The target is a histidine kinase/HSP90-like ATPase domain-containing protein from Bacteroidota.

Target sequence: MRAYLQTAPAGLSTSGTSLFTMVNNLCSELMPTALRSKSVLVNEIDADFFTAAQENTIAPFLREVVSAVLRNARFGRIHISAEKFANVITILIEDQNNYNGYALSSSISQLEPLARVMGGFLSLKGAQQLTATVSFSFPDQPLVIQYQ

Starting binder sequence: MSEEERKVFEAYWKTLRIAWENGLGEYWEVRLRNAMVLSRDDPPEEILEELRKILRDLIEEIEQ

Computed backbone of the complex, before any changes:
């Protein structure tokens, strides 16, 4: 019986994480950062979008990702959306007024190893285009971070 | 279905099969699905190029 590892997430069996609510809270927390770069954050995640993954794992990481986008923005128009493809959720963070894709690329590359630790994948598309898209994908299930 | 679209399907499933055969399927499936979401409006030729880059990265990890 020691191979069964689902006993830890008992609280998650009652409801999933609302990505809409989580990102609304994140946008509120990051509003001062957005104002410093004269940028706006728009939450376009469907109001009924839920995930079985834990908020206390995803939210701190996503905060770092959006912070990196804002630090590299200038008059940014940043839209956050989410989709599900099979068992994988992808959060898209698009700056439609991309200012410095090289600096953004460097910042995102530094976060990629942390994404992998939680079983996810972080990438950047369009670093040299008007729209730069940062994406974070993770499995729609309770995430297990391996301790050393 | 076009020949290019079929090549995309074949590259996707080949990469996924290799990942699972080597015990790496959980992570690499996430990465493949991410690529398909980001590229859904791209021409098949560009999707195929991206999948081949992913396969090269997977093989490099296997060979470490």
């Amino acid at each position: 019986m020691r191979a069964y590892l689902q006993t830890a997430p008992a609280g998650l069996s009652t409801s999933g994480t609302s990505l809409f609510t989580m990102v609304n809270n994140l946008c509120s927390e990051l509003m001062p950062t957005a104002l410093r770069s004269k940028s706006v954050l728009v939450n376009e995640i469907d109001a009924d979008f839920f995930t079985a993954a834990q908020e206390n794992t995803i939210a701190p990481f996503l905060r770092e990702v959006v912070s990196a986008v804002l630090r590299n923005a200038r008059f940014g128009r940043i839209h956050i959306s989410a989709e599900k493809f099979a068992n994988v959720i992808t959060i898209l963070i698009e700056d439609q007024n991309n200012y410095n894709g090289y600096a953004l690329s460097s910042s995102i590359s530094q976060l990629e190893p942390l994404a992998r630790v939680m079983g996810g994948f972080l990438s950047l598309k369009g670093a040299q285009q008007l729209t730069a898209t940062v994406s974070f994908s993770f499995p729609d299930q309770p995430l297990v971070i391996q301790y050393q | 279905m076009s020949e290019e679209e079929r090549k995309v399907f074949e590259a996707y499933w080949k990469t996924l099969r290799i990942a699972w055969e080597n015990g790496l399927g959980e992570y690499w499936e996430v990465r493949l699905r991410n690529a398909m979401v980001l590229s859904r409006d791209d021409p098949p030729e560009e999707i195929l190029e991206e999948l081949r880059k992913i396969l090269r990265d997977l093989i490099e990890e296997i060979e470490q």

All structures and outcomes described here were computed, and none was measured in an experiment.

The first variant combined R31E, N34S and L38I on the binder's second helix and was predicted to bind far worse than the starting design. R31 had rested against the target's F121, N34 had hydrogen-bonded to its S123, S135 and S137, and L38 had lain against its K125 and S135. The variant could not be placed reliably. Serine may have been too short to replace the asparagine, though any of the mutations could have contributed.

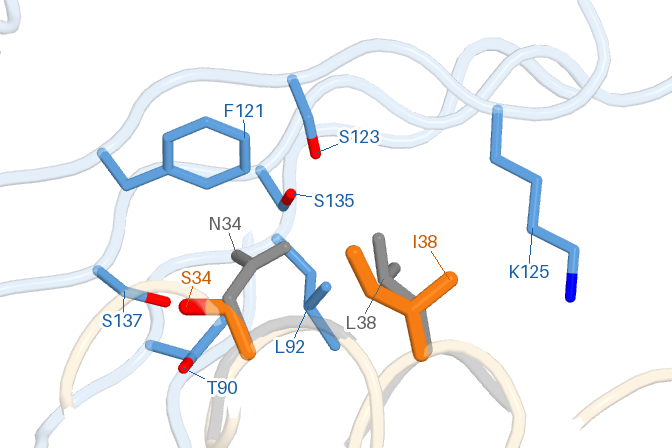
N34S and L38I overlaid on the earlier pose near target F121, S123, K125, S135 and S137, with old side chains gray, new ones orange and target residues blue. Each close-up shows one of several predicted models, with close polar atoms joined by dashes; some don't hold up in repeat predictions, and the text doesn't count them.

With L38S and E61D, the starting design gave way to a variant that underperformed heavily in silico. The binder moved to a different pose, in which S38 no longer met the target's K125 or S135 and D61 lacked the salt bridge to its R116. Shortening side chains in both the second and third helices may have left too little to hold the original arrangement.

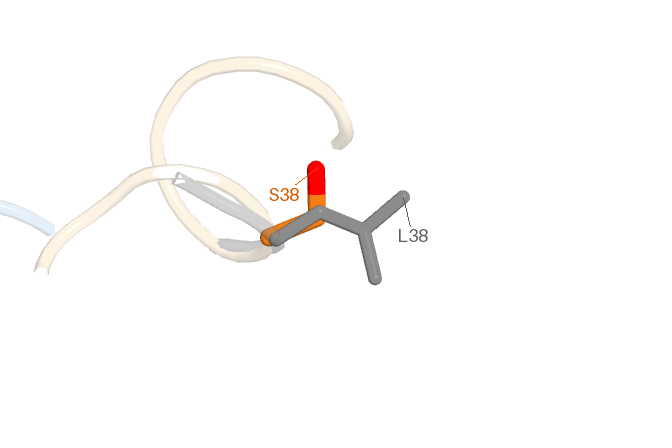
L38S with the old binder overlaid on the new pose, where no target residue is near enough to draw.

N34E with E61V was also predicted to bind far worse than the start, and its position on the target was uncertain. Unlike asparagine, glutamate cannot donate side-chain hydrogen bonds, and it would have brought a charge beside the target's F121 and serines. Valine, meanwhile, could not form a salt bridge with target R116.

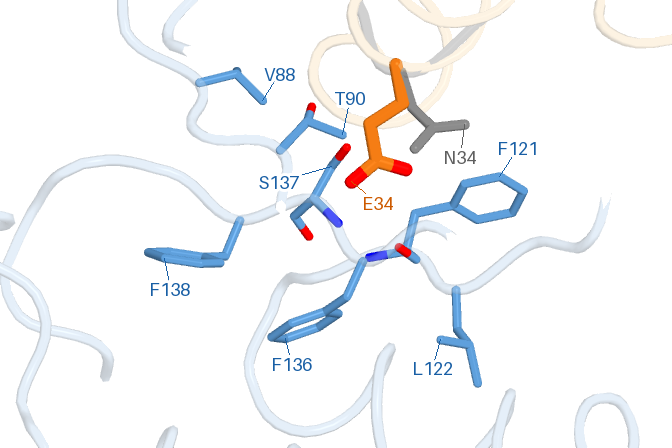
N34E overlaid on the earlier pose near target T90, F121 and S137.

Pairing R31K with N34M likewise made predicted binding far worse, leaving no dependable model of the complex. Lysine kept the positive charge but lacked arginine's flat guanidinium group, which can lie against a ring such as the target's F121. Methionine offered the target's serines no good hydrogen-bonding partner, a plausible cost.

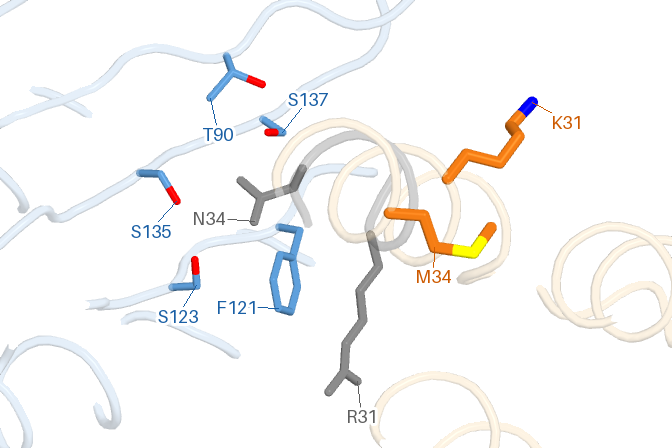
N34M and R31K overlaid on the earlier pose near target F121, S123, S135 and S137.

The variant carrying R33F, N34H and V37H plainly underperformed the start in silico. F33 covered the same target residues as the arginine, F85, A86 and V88. H34 kept hydrogen bonds to the target's S123 and S137 but not S135, while H37 gained one to target E83 and lost valine's contact with T90. Histidine's ability to both donate and accept hydrogen bonds may have helped preserve the pose without matching the original fit.

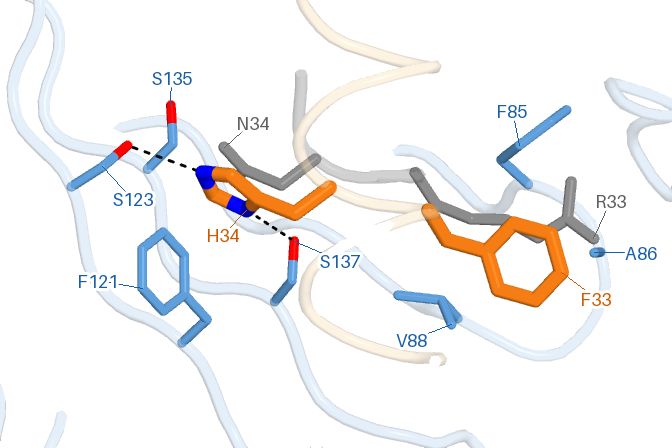
N34H and R33F beside target F85, V88, F121, S123, S135 and S137.

Y27L with V30A was predicted to bind better and became the running best. In the second helix, L27 kept tyrosine's contact with the target's R116 and exchanged F121 for G119, while A30 stayed against G120 and S137 but left V88. The binder's E29 now reached target V88, and its N34 gained hydrogen bonds to the backbone of target F121 and S135. Smaller side chains may have let the helix settle closer to the target's glycine-containing loop and neighboring strands. That apparently outweighed the loss of the binder's R33 contact with target A86 and its E61 salt bridge to target R116.

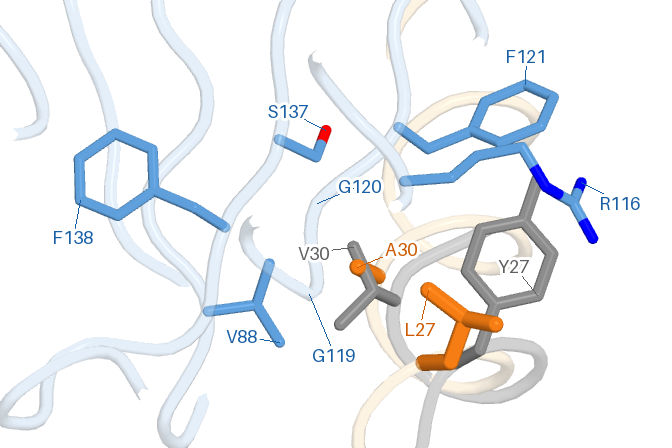
V30A and Y27L beside target V88, R116, G119, G120, F121 and S137.

Adding L16K, R33F and L38K to this running best gave far worse predicted binding and no reliable placement. L16, in the first helix, had made no lasting target contact, whereas R33 had lain against the target's F85 and V88, and L38 against its K125, T133 and S135. A lysine facing K125 may have been repelled, and replacing L16 could have disturbed the binder's own fold.

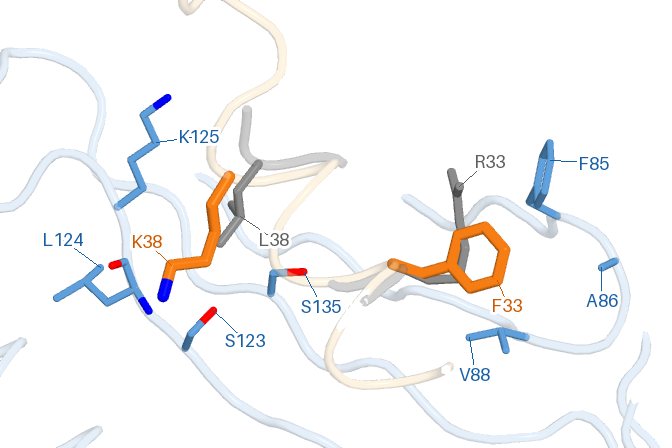
R33F and L38K overlaid on the earlier pose near target F85, V88, K125 and S135.

E26Q with E29R underperformed the running best by a wide margin in silico. Early in the second helix, E26 had touched the target's L5, but glutamine only grazed G119, P139 and Q141. R29 still met target V88. These modest changes did not account for so large a drop, although the binder's local charge had become considerably more positive.

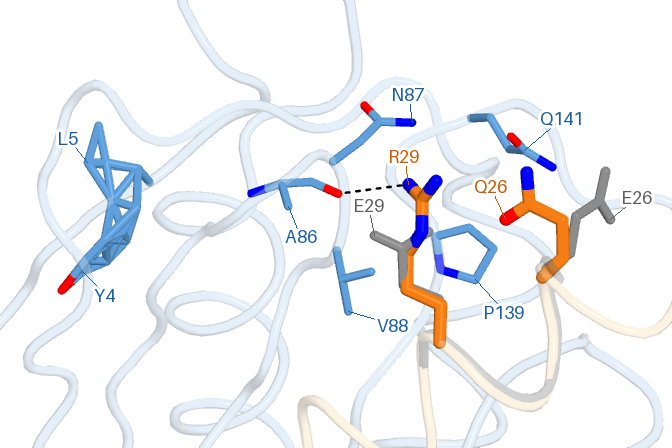
E26Q and E29R near target L5, V88, P139 and Q141.

L16M with E26G was predicted to bind worse. Position 16 stayed out of steady contact, while G26 gave up the target's L5 and merely brushed G119. Glycine has no side chain to bury and tends to destabilize helices, either of which might have mattered.

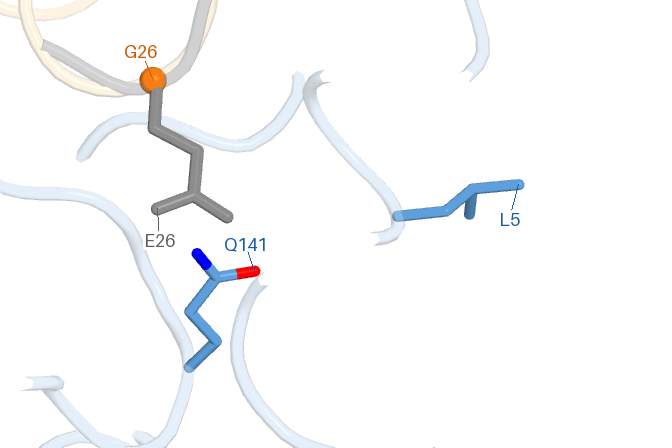
E26G near target L5 and Q141.

The combination of E29W and R33L fared far worse in silico, and its binding position was unresolved. Both original residues had leaned on the target's V88, with R33 also reaching F85. A bulky indole and a branched leucine one helical turn apart may have fitted this patch less well than the flexible chains they replaced.

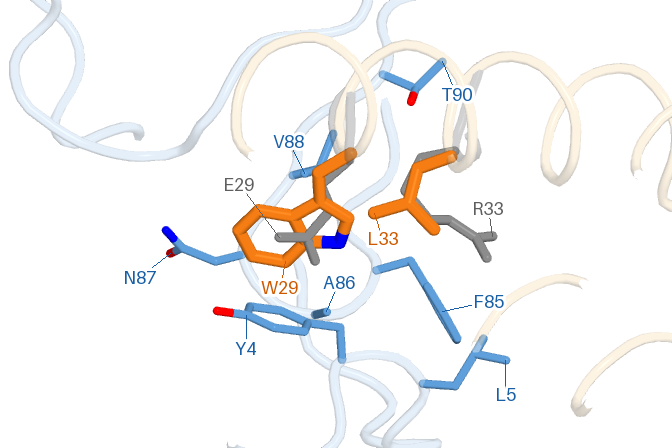
R33L and E29W near target F85, A86 and V88.

W13A with S39Y left predicted binding about the same, and neither mutation was carried forward. Position 13, in the first helix, had no steady target contact before or after. At the end of the second helix, tyrosine lay against the target's K125, which serine had only skimmed. The added contact brought no evident net benefit.

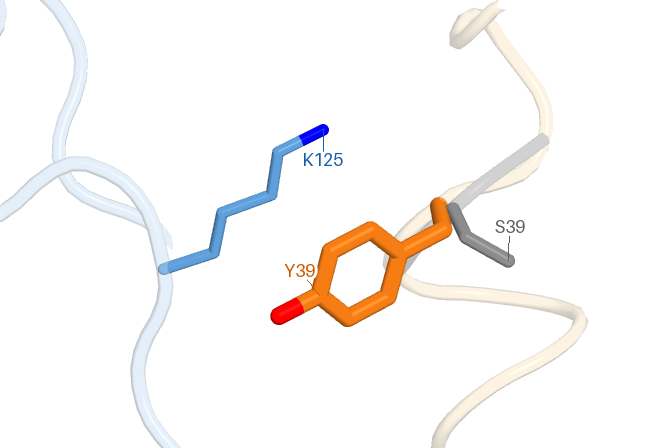
S39Y beside target K125.

E26M with A30F was predicted to bind far worse than the running best, and no trustworthy complex emerged. E26 had met the target's L5, and A30 had sat against its G120 and S137. A phenyl ring probably needed more room than that close approach allowed, although the methionine's effect was not separated.

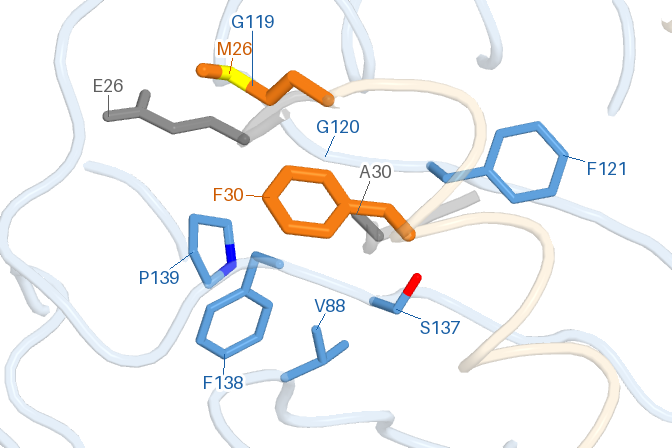
A30F and E26M near target V88, G119, G120, F121 and S137.

Together, E29S, V37A and D42S underperformed in silico. The binder shifted to another pose, with S29 hydrogen-bonding to the target's E64 instead of touching V88. A37 lost valine's contacts with target E83, T90 and L92, and S42, in the loop after the second helix, lost the salt bridge to target K125. Trimming these side chains apparently removed anchors for the original site.

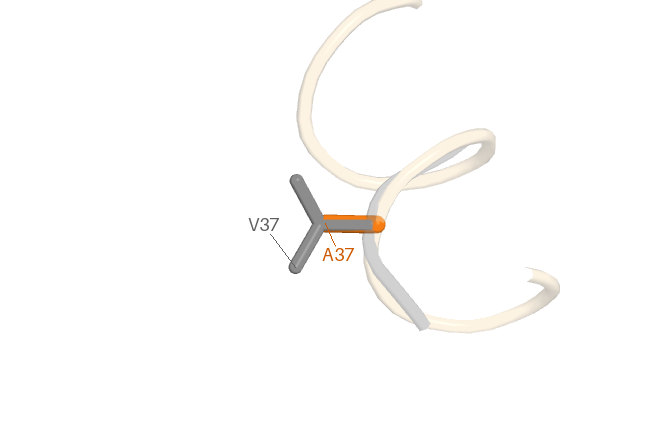
V37A with the old binder overlaid on the new pose, where no target residue is near enough to draw.

Predicted binding was far worse with E26A and E29Q. A26 lost the target's L5 and made only glancing contact with G119, while Q29 stayed against V88. Since glutamine is nearly the same shape as glutamate, lost negative charge was one possible cause, but the contacts left the size of the effect unexplained.

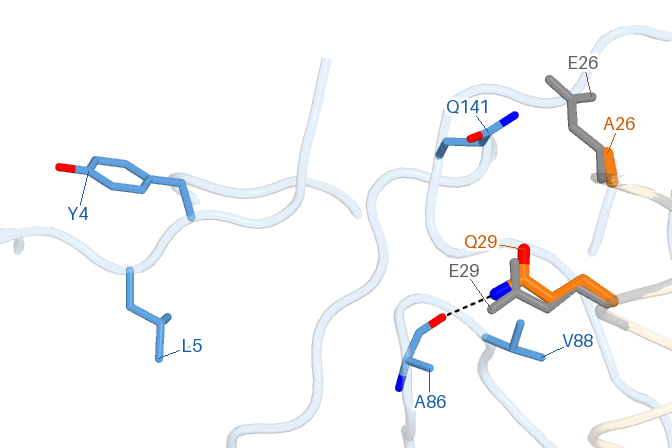
E29Q and E26A near target L5, V88 and Q141.

A variant with E29N, A30Y and E61D heavily underperformed in silico and could not be positioned with confidence. E29 had touched the target's V88, and E61 had no steady partner in the running best. Tyrosine again put a ring where alanine had fitted against target G120 and S137, making crowding a likely contributor.

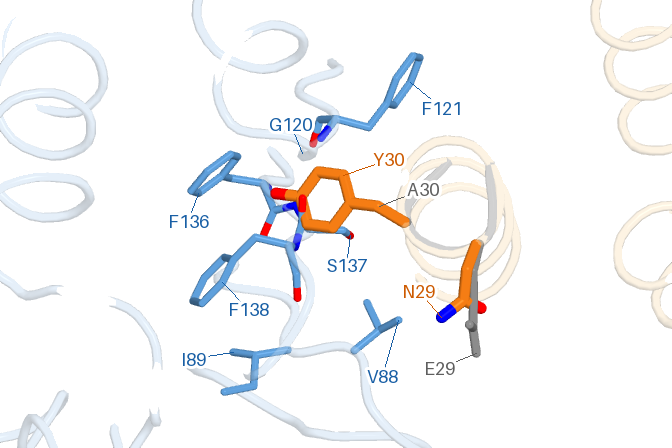
A30Y and E29N overlaid on the earlier pose near target V88, G120, F121 and S137.

L38I with D42Q was predicted to bind far worse, again without a settled placement. Both original residues had held the target's K125, L38 through side-chain contact and a backbone hydrogen bond, and D42 through a salt bridge. Neutral glutamine could not keep that charge pairing, and isoleucine's different shape may have added to the cost.

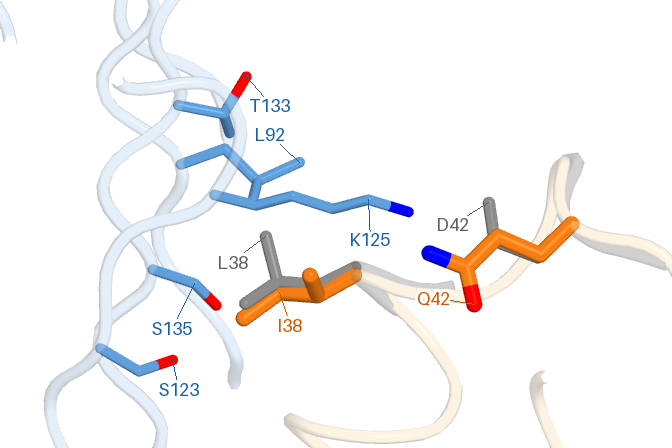
L38I and D42Q overlaid on the earlier pose near target K125, T133 and S135.

E26I with R33M outperformed the running best in silico and replaced it. I26 rested against the target's G119 instead of L5, and M33 kept arginine's contacts with F85 and V88, while the binder's V37 lost touch with target E83. Methionine plausibly suited the hydrophobic patch by retaining a flexible, unbranched chain without the charge, though the gain belonged to the pair. The result also showed that position 26 needed neither a negative charge nor contact with target L5.

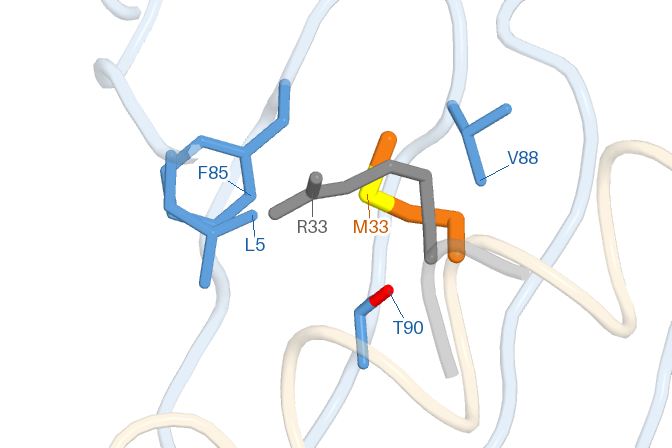
R33M beside target F85, V88 and T90.

Built on that design, the variant with W20E, W28Y and L38V was predicted to bind better still and became the running best. Positions 20 and 28, in the first and second helices, had no steady target contact before or after. V38 kept both the backbone hydrogen bond and the side-chain contact with the target's K125 but released T133 and S135. The binder's loop residue D41 gained a salt bridge to target R2, while its N34 lost hydrogen bonds to the backbone of target F121 and the side chain of S135. The new charge pair may have helped, but no single mutation could be credited.

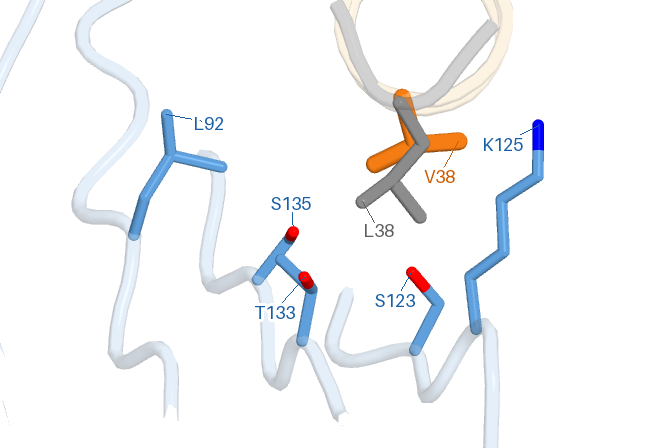
L38V near target K125, T133 and S135.

E29R with V37I underperformed this running best in silico. R29 still touched the target's V88, but I37 met only T90, where valine had also reached F85 and L92. The binder's N34 switched its hydrogen bond from the backbone of target S135 to the side chain. The larger isoleucine may have seated the helix less well, and the charge reversal at position 29 may also have counted.

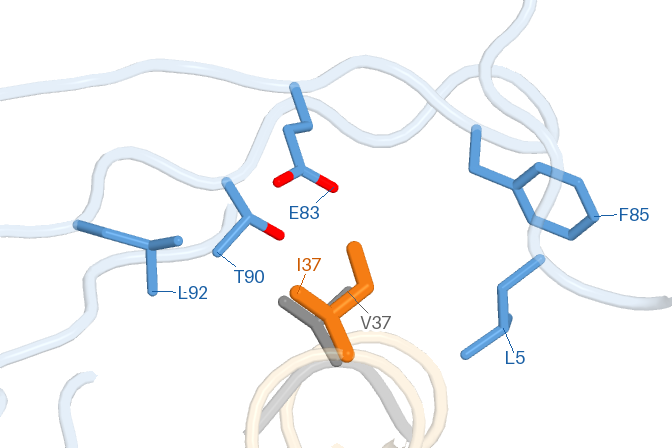
V37I near target F85, T90 and L92.

The best design overall therefore carried W20E, E26I, Y27L, W28Y, V30A, R33M and L38V. It was predicted to bind far better than the start, with a confidently modelled interface. In that model the binder's V8 and F9 also touched the target's M1, and its E61 again paired with target R116.

Final binder sequence: MSEEERKVFEAYWKTLRIAEENGLGILYEARLMNAMVVSRDDPPEEILEELRKILRDLIEEIEQ

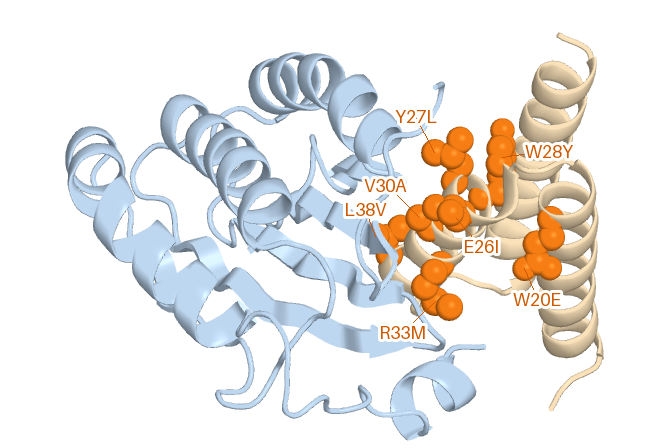
The whole final complex, with the target pale blue, the binder pale orange and side chains that differ from the start as orange spheres.

The predictions favored a binder whose second helix lay closely across the target's strands, with the caveat that mutations were always tried in groups. At the center, they favored asparagine at binder position 34, hydrogen-bonding to target S123, S135 and S137, and a small alanine at position 30 against G120 and S137. Around these, they favored aliphatic I26 and L27 by target G119, R31 against F121, a flexible M33 on F85 and V88, and compact valines at 37 and 38 against T90, L92 and K125. At the edges, the best design kept E29 beside target V88 and paired its R40, D41, D42 and E61 with the target's E83, R2, K125 and R116, respectively. The changes to avoid, on these predictions, were aromatic rings at binder position 30, any tested replacement of E29, R31, N34 or V37, serine, lysine or isoleucine at 38, and loss of the negative charge at 42.